# Fitting a nanobody to an alanine-rich helix

An exposed alanine sits at the center of this site, with a glycine one helical turn before it and another alanine one turn after. The target is a DNA-packaging protein from Bacillota, possibly just one domain of it, and the binder is a 114-residue nanobody. All structures and binding outcomes here are computed, and none has been measured in an assay.

Target sequence: MMLELVRKALRVDGPDHDEEIQGLIAAARADLALSGVALEKAQSDDDPLIERAIITYCRAEFDYADQATDKLRQSYEMLKRHLTLSEEYRGGSS

Starting nanobody: QVQLVETGGGLVQPGGSLRLSCTASGFINKGFVTTWYRQAPGKQRELVAVIPGGDGKPNYTDSVRGRFTISRDNTKNMVYLQMNSLKPEDTAVYYCNVYEDGSWGQGTQVTVSS

Co-folded model of the target and the binder:
Amino acid sequence: MMLELVRKALRVDGPDHDEEIQGLIAAARADLALSGVALEKAQSDDDPLIERAIITYCRAEFDYADQATDKLRQSYEMLKRHLTLSEEYRGGSS
Amino acid sequence: QVQLVETGGGLVQPGGSLRLSCTASGFINKGFVTTWYRQAPGKQRELVAVIPGGDGKPNYTDSVRGRFTISRDNTKNMVYLQMNSLKPEDTAVYYCNVYEDGSWGQGTQVTVSS
Repeated sequence: MMLELVRKALRVDGPDHDEEIQGLIAAARADLALSGVALEKAQSDDDPLIERAIITYCRAEFDYADQATDKLRQSYEMLKRHLTLSEEYRGGSS
Repeated sequence: QVQLVETGGGLVQPGGSLRLSCTASGFINKGFVTTWYRQAPGKQRELVAVIPGGDGKPNYTDSVRGRFTISRDNTKNMVYLQMNSLKPEDTAVYYCNVYEDGSWGQGTQVTVSS
């Protein structure tokens, strides 16, 4: 599910990039969790905001030489900050 | 299947340093995301650090930020966790993992004690 969503967002057909894309998805989930998003939310496949965050991360990092990379990285950071400040998404007491 | 081997643990005094290494005993795709976890006795395994593939930025849990540095050497197929300013609460078995494999190694014991 997440893999197919990310493939579509990257405009990639078929499985040739699946290893790379799965690695990016995993990196996004780990980055969210390490930044303060609840682990169960960061691992969710059914949360629209988590999906948006993962897609934005993957778009930024899949072709990191793209001119849009900096904007996408900024968008990801803004969404991540929103998630870490949201009671619904924030993990554990700090 | 890929077997991950963690090395570099040991006994150190508070304030000391260790460098952990993560090596695959088979094929690991260079540039794969690698994550370090740790598990103290009686506690659940917790996420410590991640290094993405490519040139993505590493991240760390708050309790180690500024003290631990994760890095990769693709020429040696190695990932490192440099641990500085070690504290007793860092005592744990440390594991590296590639998220997509799901396999866990034996881990390496880090003990920080006076």

Numbering is sequential along each chain, so it does not follow antibody conventions. That central alanine is the target's A27. At the start, binder V33 in CDR1 covers target G23 and A27, while framework L47 and CDR2's V50 lie against target A30 and L34. Also in CDR2, N59 hydrogen bonds to target D31 and S35, and D55 forms a salt bridge with target R73. Y99 in CDR3 rests on target A26.

Mutations are always in the binder, and each mutant is built from and compared with the best design so far.

## The helix face and its edges

It would seem that G31F, in CDR1, raises predicted affinity for the target. Glycine makes no lasting contact, whereas the phenylalanine lies against target E20 and Y64. The ring probably helps by covering previously unused surface, since even glutamate has a nonpolar stretch to lean on. G31F is carried forward.

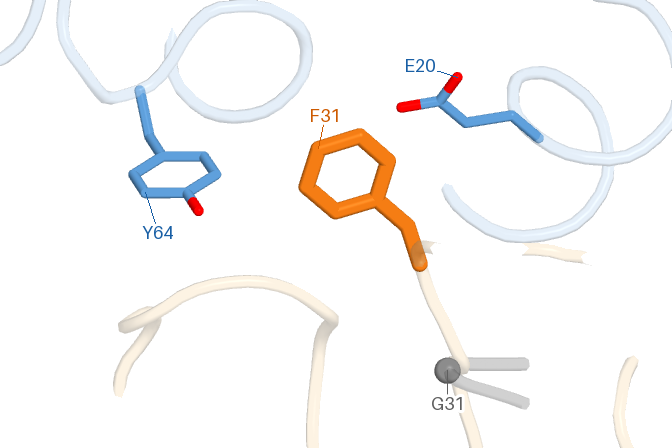
G31F beside target E20 and Y64, with the old side chain gray, the new one orange and target residues blue. Each close-up shows one of several predicted models, with close polar atoms joined by dashes; the text goes by what most predictions agree on, which may be fewer bonds.

The G56T/E100W mutant is expected to bind less avidly than the best design so far. In CDR2, G56 only grazes target E61 and R73, while threonine meets target Y57 and hydrogen bonds to E61. In CDR3, the tryptophan trades glancing contact with target A26 and R29 for glancing contact with E19 and Q22. These contacts don't explain the decline, and both mutations are dropped.

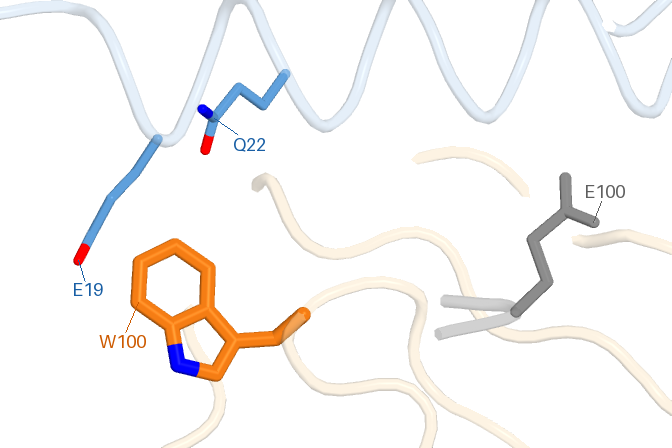
E100W near target E19 and Q22, with the old binder laid onto the new pose.

Predicted binding deteriorates sharply after N59Q. Asparagine hydrogen bonds to target S35 and to both the side chain and backbone of D31, and it touches L34. With glutamine, the complex cannot be modelled reliably. One extra methylene may carry the amide past its partners, so N59 stays.

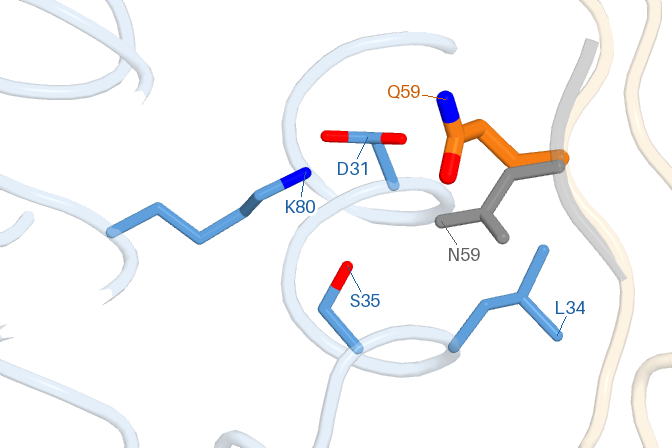
N59Q laid onto the earlier design's pose, with target D31, L34, S35 and K80.

In the model, V33F/V50A makes the binder less sticky toward the target. Phenylalanine at 33 extends the valine's contact from target A27 to A26 and A30. Alanine at 50, however, lets go of target A27 and scarcely reaches A30 and L34. Lost packing there may outweigh the added ring, though the two effects can't be separated. Neither is kept.

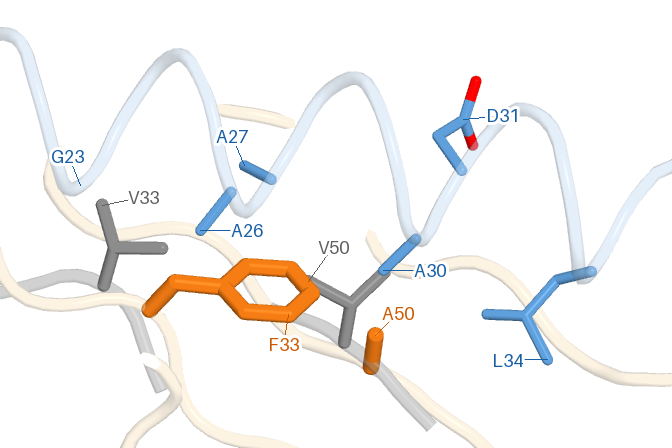
V33F/V50A along target G23, A26, A27, A30, D31 and L34.

D55R/Y99F appears to leave predicted affinity higher. D55 pairs with target R73 and touches Y64, but it also sits near the like-charged E61. Arginine instead lies along target E61 and hydrogen bonds to the backbone of F62. Y99 by now only brushes target Q22 and A26, whereas phenylalanine settles against A26, R29, A30 and L39.

The nanobody also repositions. Its F31 gains target E19, its P52 gains A27 and its L47 moves from A30 to A33, while its N59 gives up the bonds to S35 and the D31 backbone. Both relief of charge repulsion and better burial of the ring are plausible causes, and the pair is carried forward.

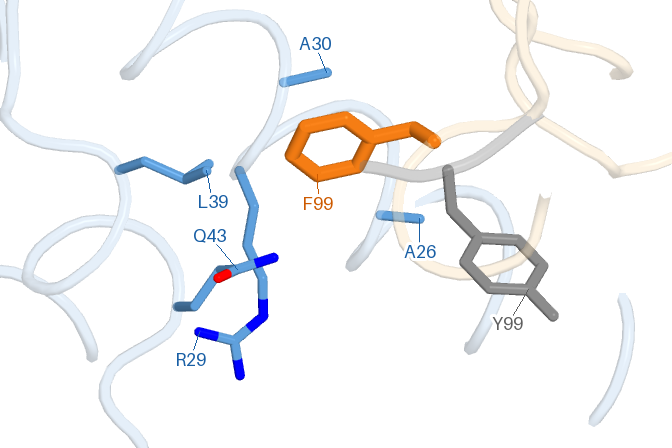
Y99F among target A26, R29, A30, L39 and Q43, with the old binder laid onto the new pose.

The binder with F31K/N59M should, by prediction, bind far less avidly. No dependable arrangement of the complex emerges. The mutant removes the ring over target E19 and E20, along with the amide that hydrogen bonds to target D31 beside L34. Lysine might look suited to those glutamates, but methionine cannot replace that hydrogen bond. Either change could be responsible, and both are discarded.

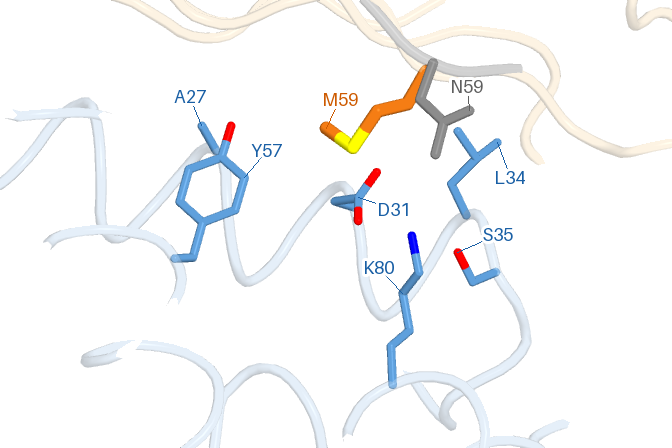
N59M laid onto the earlier design's pose, near target A27, D31, L34, S35, Y57 and K80.

## CDR2 over the central alanine

Modelled binding falls steeply after P52Y. Proline touches only target A27, while tyrosine adds G23, L24 and a hydrogen bond to the E20 backbone. Elsewhere, binder R55 leaves target E61, binder E100 loses a hydrogen bond to target Q43, and binder K57 moves away from target R73. The bigger side chain may be disturbing how the loops sit, so proline stays.

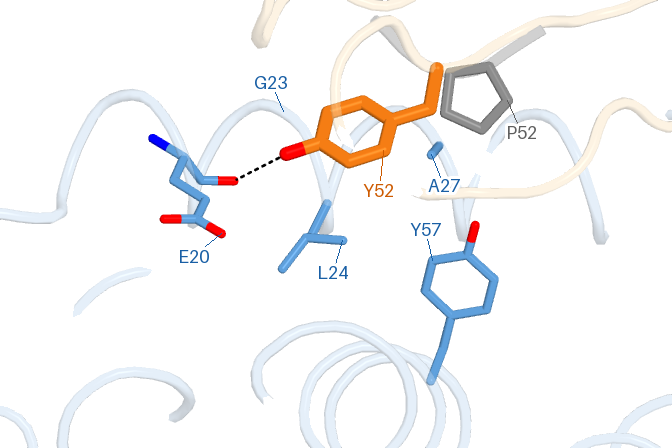
P52Y with target E20, G23, L24, A27 and Y57.

P52F/E100Q renders the binder much less sticky in the prediction. This ring also spreads from target A27 to G23 and L24. Glutamine at 100 loses the glutamate's hydrogen bond and packing with target Q43, and just skims Q22 and G23. Binder R55 gains a salt bridge to target E20 but again leaves E61. The pair is dropped.

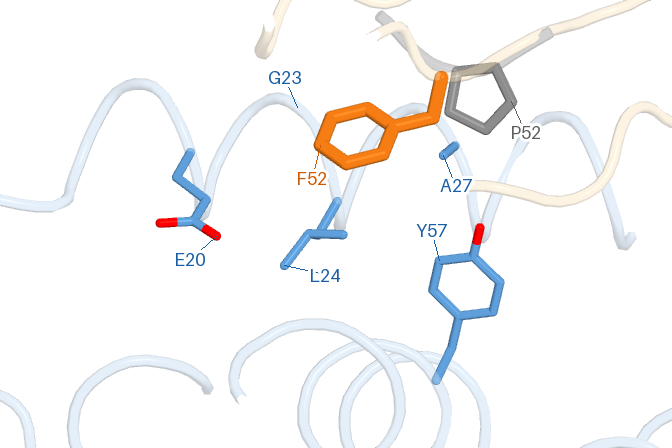
P52F from the double mutant, with target E20, G23, L24, A27 and Y57.

It would seem that P52F alone also leaves predicted affinity far lower. The ring again covers target G23, L24 and A27, while binder R55 comes off target E61 and binder E100 no longer rests against Q43. So the large loss needs neither the tyrosine hydroxyl nor E100Q. In this background, bulk at 52 or the loss of proline's rigidity seems costly, and P52 remains.

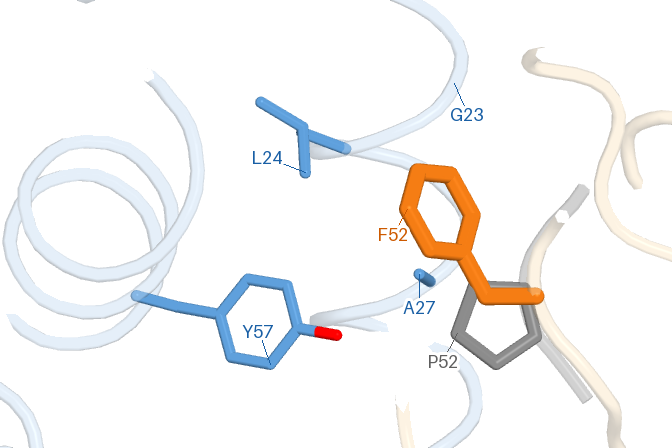
P52F alone, with target G23, L24, A27 and Y57.

## CDR1 and the acidic end of the helix

The N29D/F31Y mutant is expected to bind less avidly than the best design so far. Binder N29 hydrogen bonds to target E19, and aspartate replaces that bond with a negative charge beside another. Tyrosine at 31 keeps the phenylalanine's contacts with target E19 and E20, while binder E100 slips off target Q43. Repulsion is the likelier problem, though it isn't isolated. Neither mutation is kept.

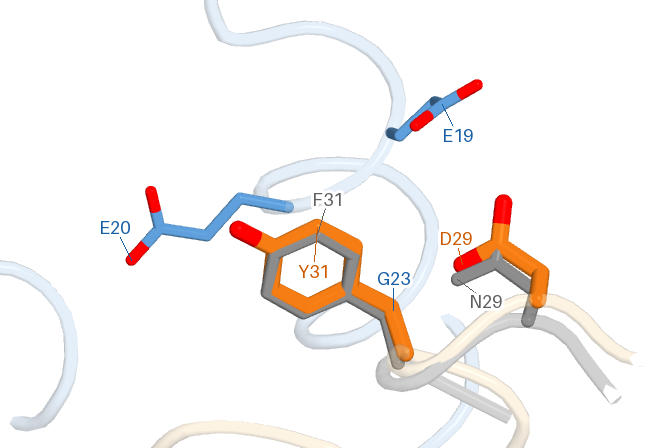
N29D/F31Y beside target E19, E20 and G23.

Computed binding deteriorates badly after F31Y/V33A. Tyrosine again holds target E19 and E20, but alanine hardly reaches A26 and A27, which valine covers. Binder N29 loses its bond to target E19, and binder R55 loses E61. A gap over the target's small residues could loosen the fit, although the tyrosine may share the blame. Both are dropped.

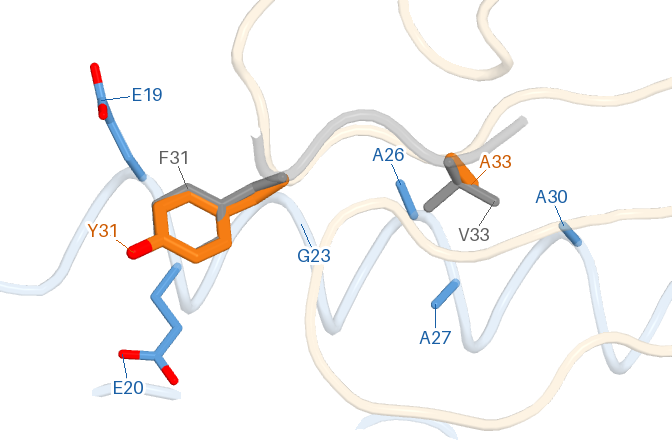
F31Y/V33A with target E19, E20, G23, A26, A27 and A30.

## The middle of the helix and the surrounding loops

In the model, T34L/V50F makes the binder stickier toward the target. Binder position 34, in CDR1, has no consistent target contact as either residue. At 50, valine meets target A30 and L34, and phenylalanine adds A27 and D31. Binder R55 gains a salt bridge to target E20, while binder L47 releases A33. The ring probably fills space above the alanines, though an indirect effect of T34L can't be excluded. Both are carried forward.

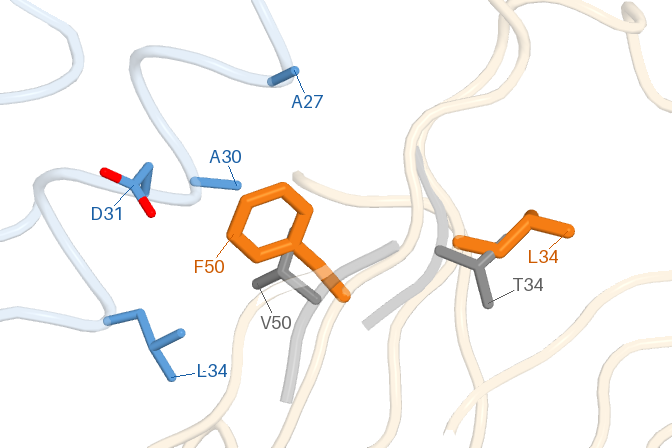
T34L/V50F with target A27, A30, D31 and L34.

F50Y/P52F seems to leave predicted affinity about where it was. Tyrosine at 50 keeps target A30, D31 and L34 and adds a hydrogen bond to D31, but gives up A27. Phenylalanine at 52 covers target G23, L24 and A27. The backbone of binder G56 now bonds to target E61, while binder R55 loses its E20 salt bridge and F62 packing and approaches the like-charged R73.

The cost of a ring at 52 apparently depends on its surroundings, possibly on the residue at 50. With no net gain, the best design so far is unchanged.

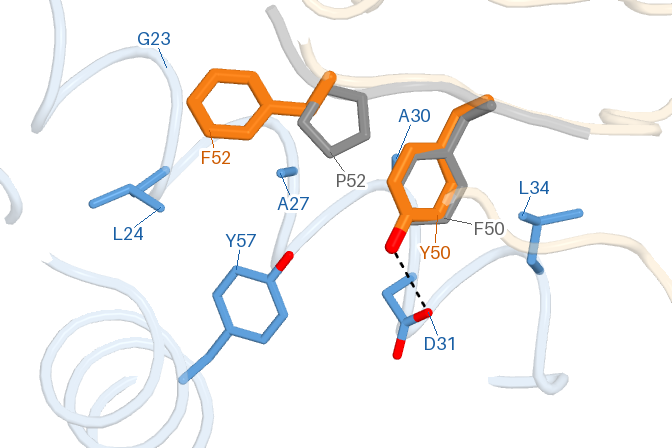
F50Y/P52F across target G23, L24, A27, A30, D31, L34 and Y57.

The binder with V33Y/F50I is predicted to bind far less avidly. Tyrosine at 33 swaps target A26 for G23 while keeping A27, and isoleucine at 50 loses A30 and D31. The nanobody sits differently, with its F31 off target E19 and its R55 no longer bonded to E20 or the F62 backbone. As with V33F/V50A, enlarging 33 while shrinking 50 may put the bulk in the wrong place. The pair is discarded.

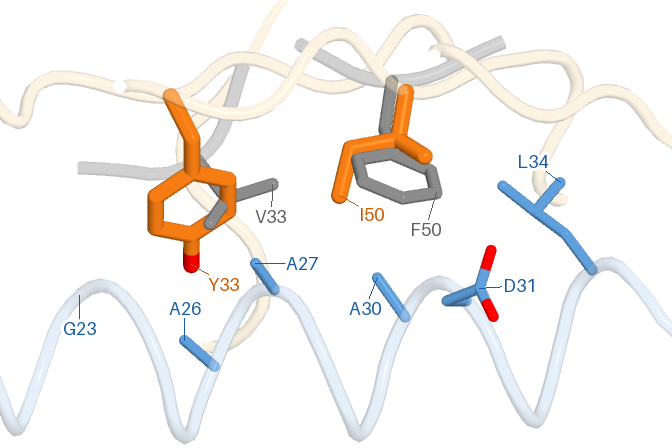
V33Y/F50I along target G23, A26, A27, A30, D31 and L34.

Predicted binding drops heavily after N29Y/R55N. Tyrosine at 29 loses the hydrogen bond to target E19 and finds no stable substitute. Arginine at 55 pairs with target E20, lies against E61 and F62 and bonds to the F62 backbone, whereas the shorter, neutral asparagine only grazes E20 and E61. Both changes remove polar contacts, so either could matter, and neither is kept.

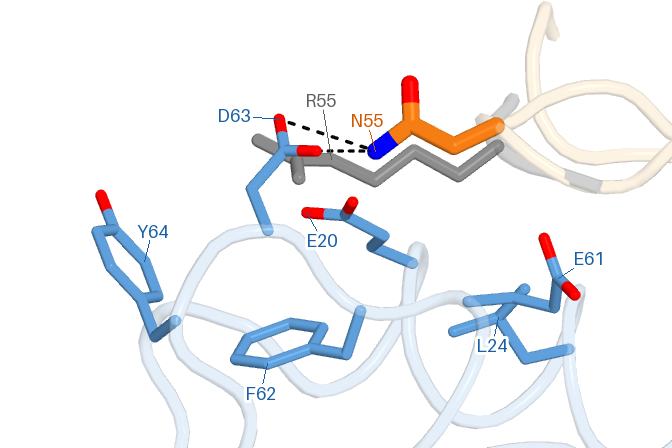
R55N near target E20, L24, E61, F62, D63 and Y64.

In the prediction, E100Q makes the binder about as sticky as before. Glutamate rests against target Q43, while glutamine only brushes A26, R29 and Q43. This suggests that neither the charge nor that peripheral contact matters much here. E100 stays.

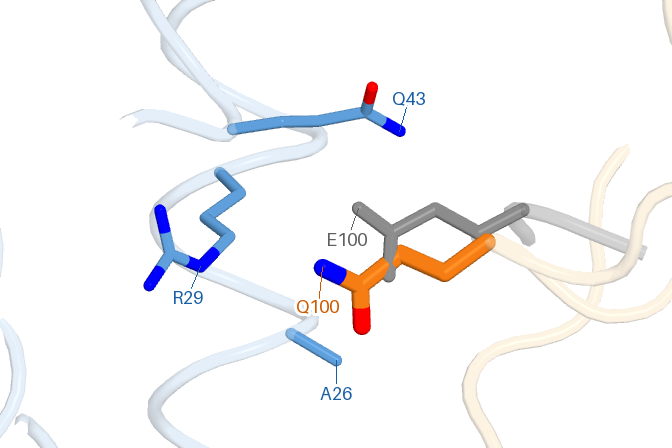
E100Q near target A26, R29 and Q43.

It would seem that F50N/R55I leaves predicted affinity far lower. Of the phenylalanine's partners, asparagine at 50 retains only target L34. Isoleucine at 55 loses target E20, E61 and F62 and merely skims R73. This puts a polar group by the nonpolar patch and removes a positive charge from the acidic one, which probably explains the loss. Both are dropped.

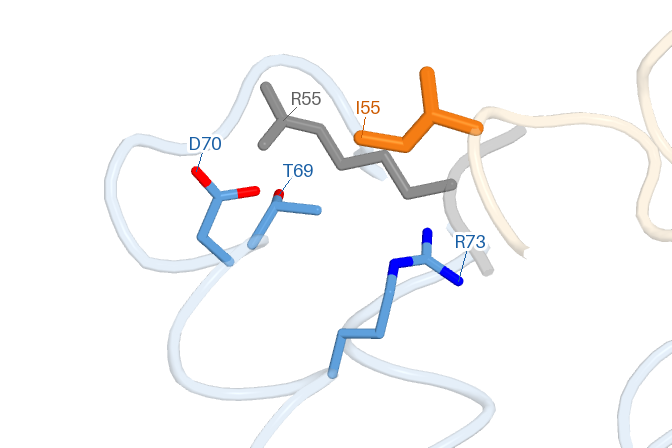
R55I near target T69, D70 and R73, with the old binder laid onto the new pose.

The P52E/K57D mutant is expected to bind much less avidly than the best design so far. Glutamate at 52 loosens proline's contact with target A27 and only grazes Y57. Aspartate at 57 removes the lysine's like-charge approach to target R73 but finds no partner. Meanwhile, binder R55 loses target E20 and F62 and drifts toward R73. Extra negative charge may unsettle CDR2 on this acidic surface, and neither mutation is kept.

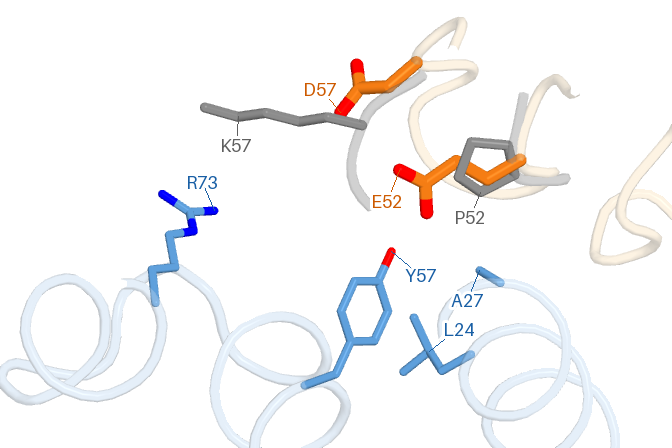
P52E/K57D with target L24, A27, Y57 and R73.

## What this target wants from a binder

The best design overall is G31F/T34L/V50F/D55R/Y99F. It is predicted to bind far better than the starting nanobody, and its interface is modelled with confidence.

Final sequence: QVQLVETGGGLVQPGGSLRLSCTASGFINKFFVLTWYRQAPGKQRELVAFIPGGRGKPNYTDSVRGRFTISRDNTKNMVYLQMNSLKPEDTAVYYCNVFEDGSWGQGTQVTVSS

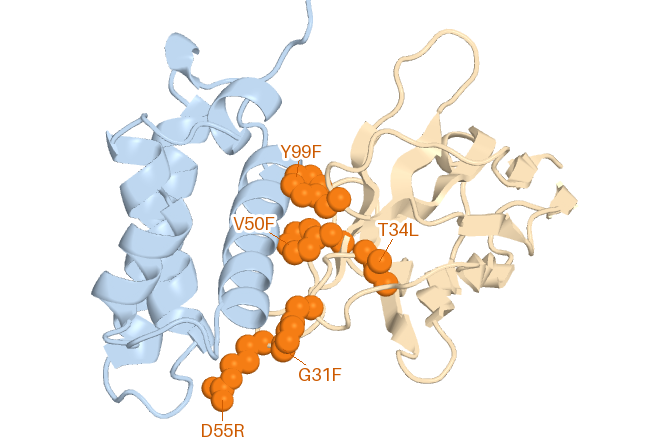
The final complex, with the target pale blue, the binder pale orange and side chains that differ from the start as orange spheres.

The predictions favor nonpolar cover along the target's helix. Binder F50 spans target A27, A30, D31 and L34, with L47 also against that leucine. Binder F99 lies on target R29, A30 and L39. Between the rings, compact V33 and P52 suit the surface around target A27. Binder F31, over target E19 and E20, is the only gain isolated by a single mutation.

Around this core, they favor polar groups of the right length and charge: asparagine at binder 59 for target D31, asparagine at 29 for E19, and arginine at 55 for E20 and the E61–F62 stretch. Binder 100 tolerates either glutamate or glutamine.

They argue against lengthening N59, and against a ring at 52 while 50 is still valine. With less certainty, because these changes come in pairs, they also disfavor shrinking F50, resizing V33, replacing R55 with a neutral residue and adding negative charge near the target's glutamates. Extra contacts at one position are no guarantee of better predicted binding, especially when the neighboring loops lose theirs.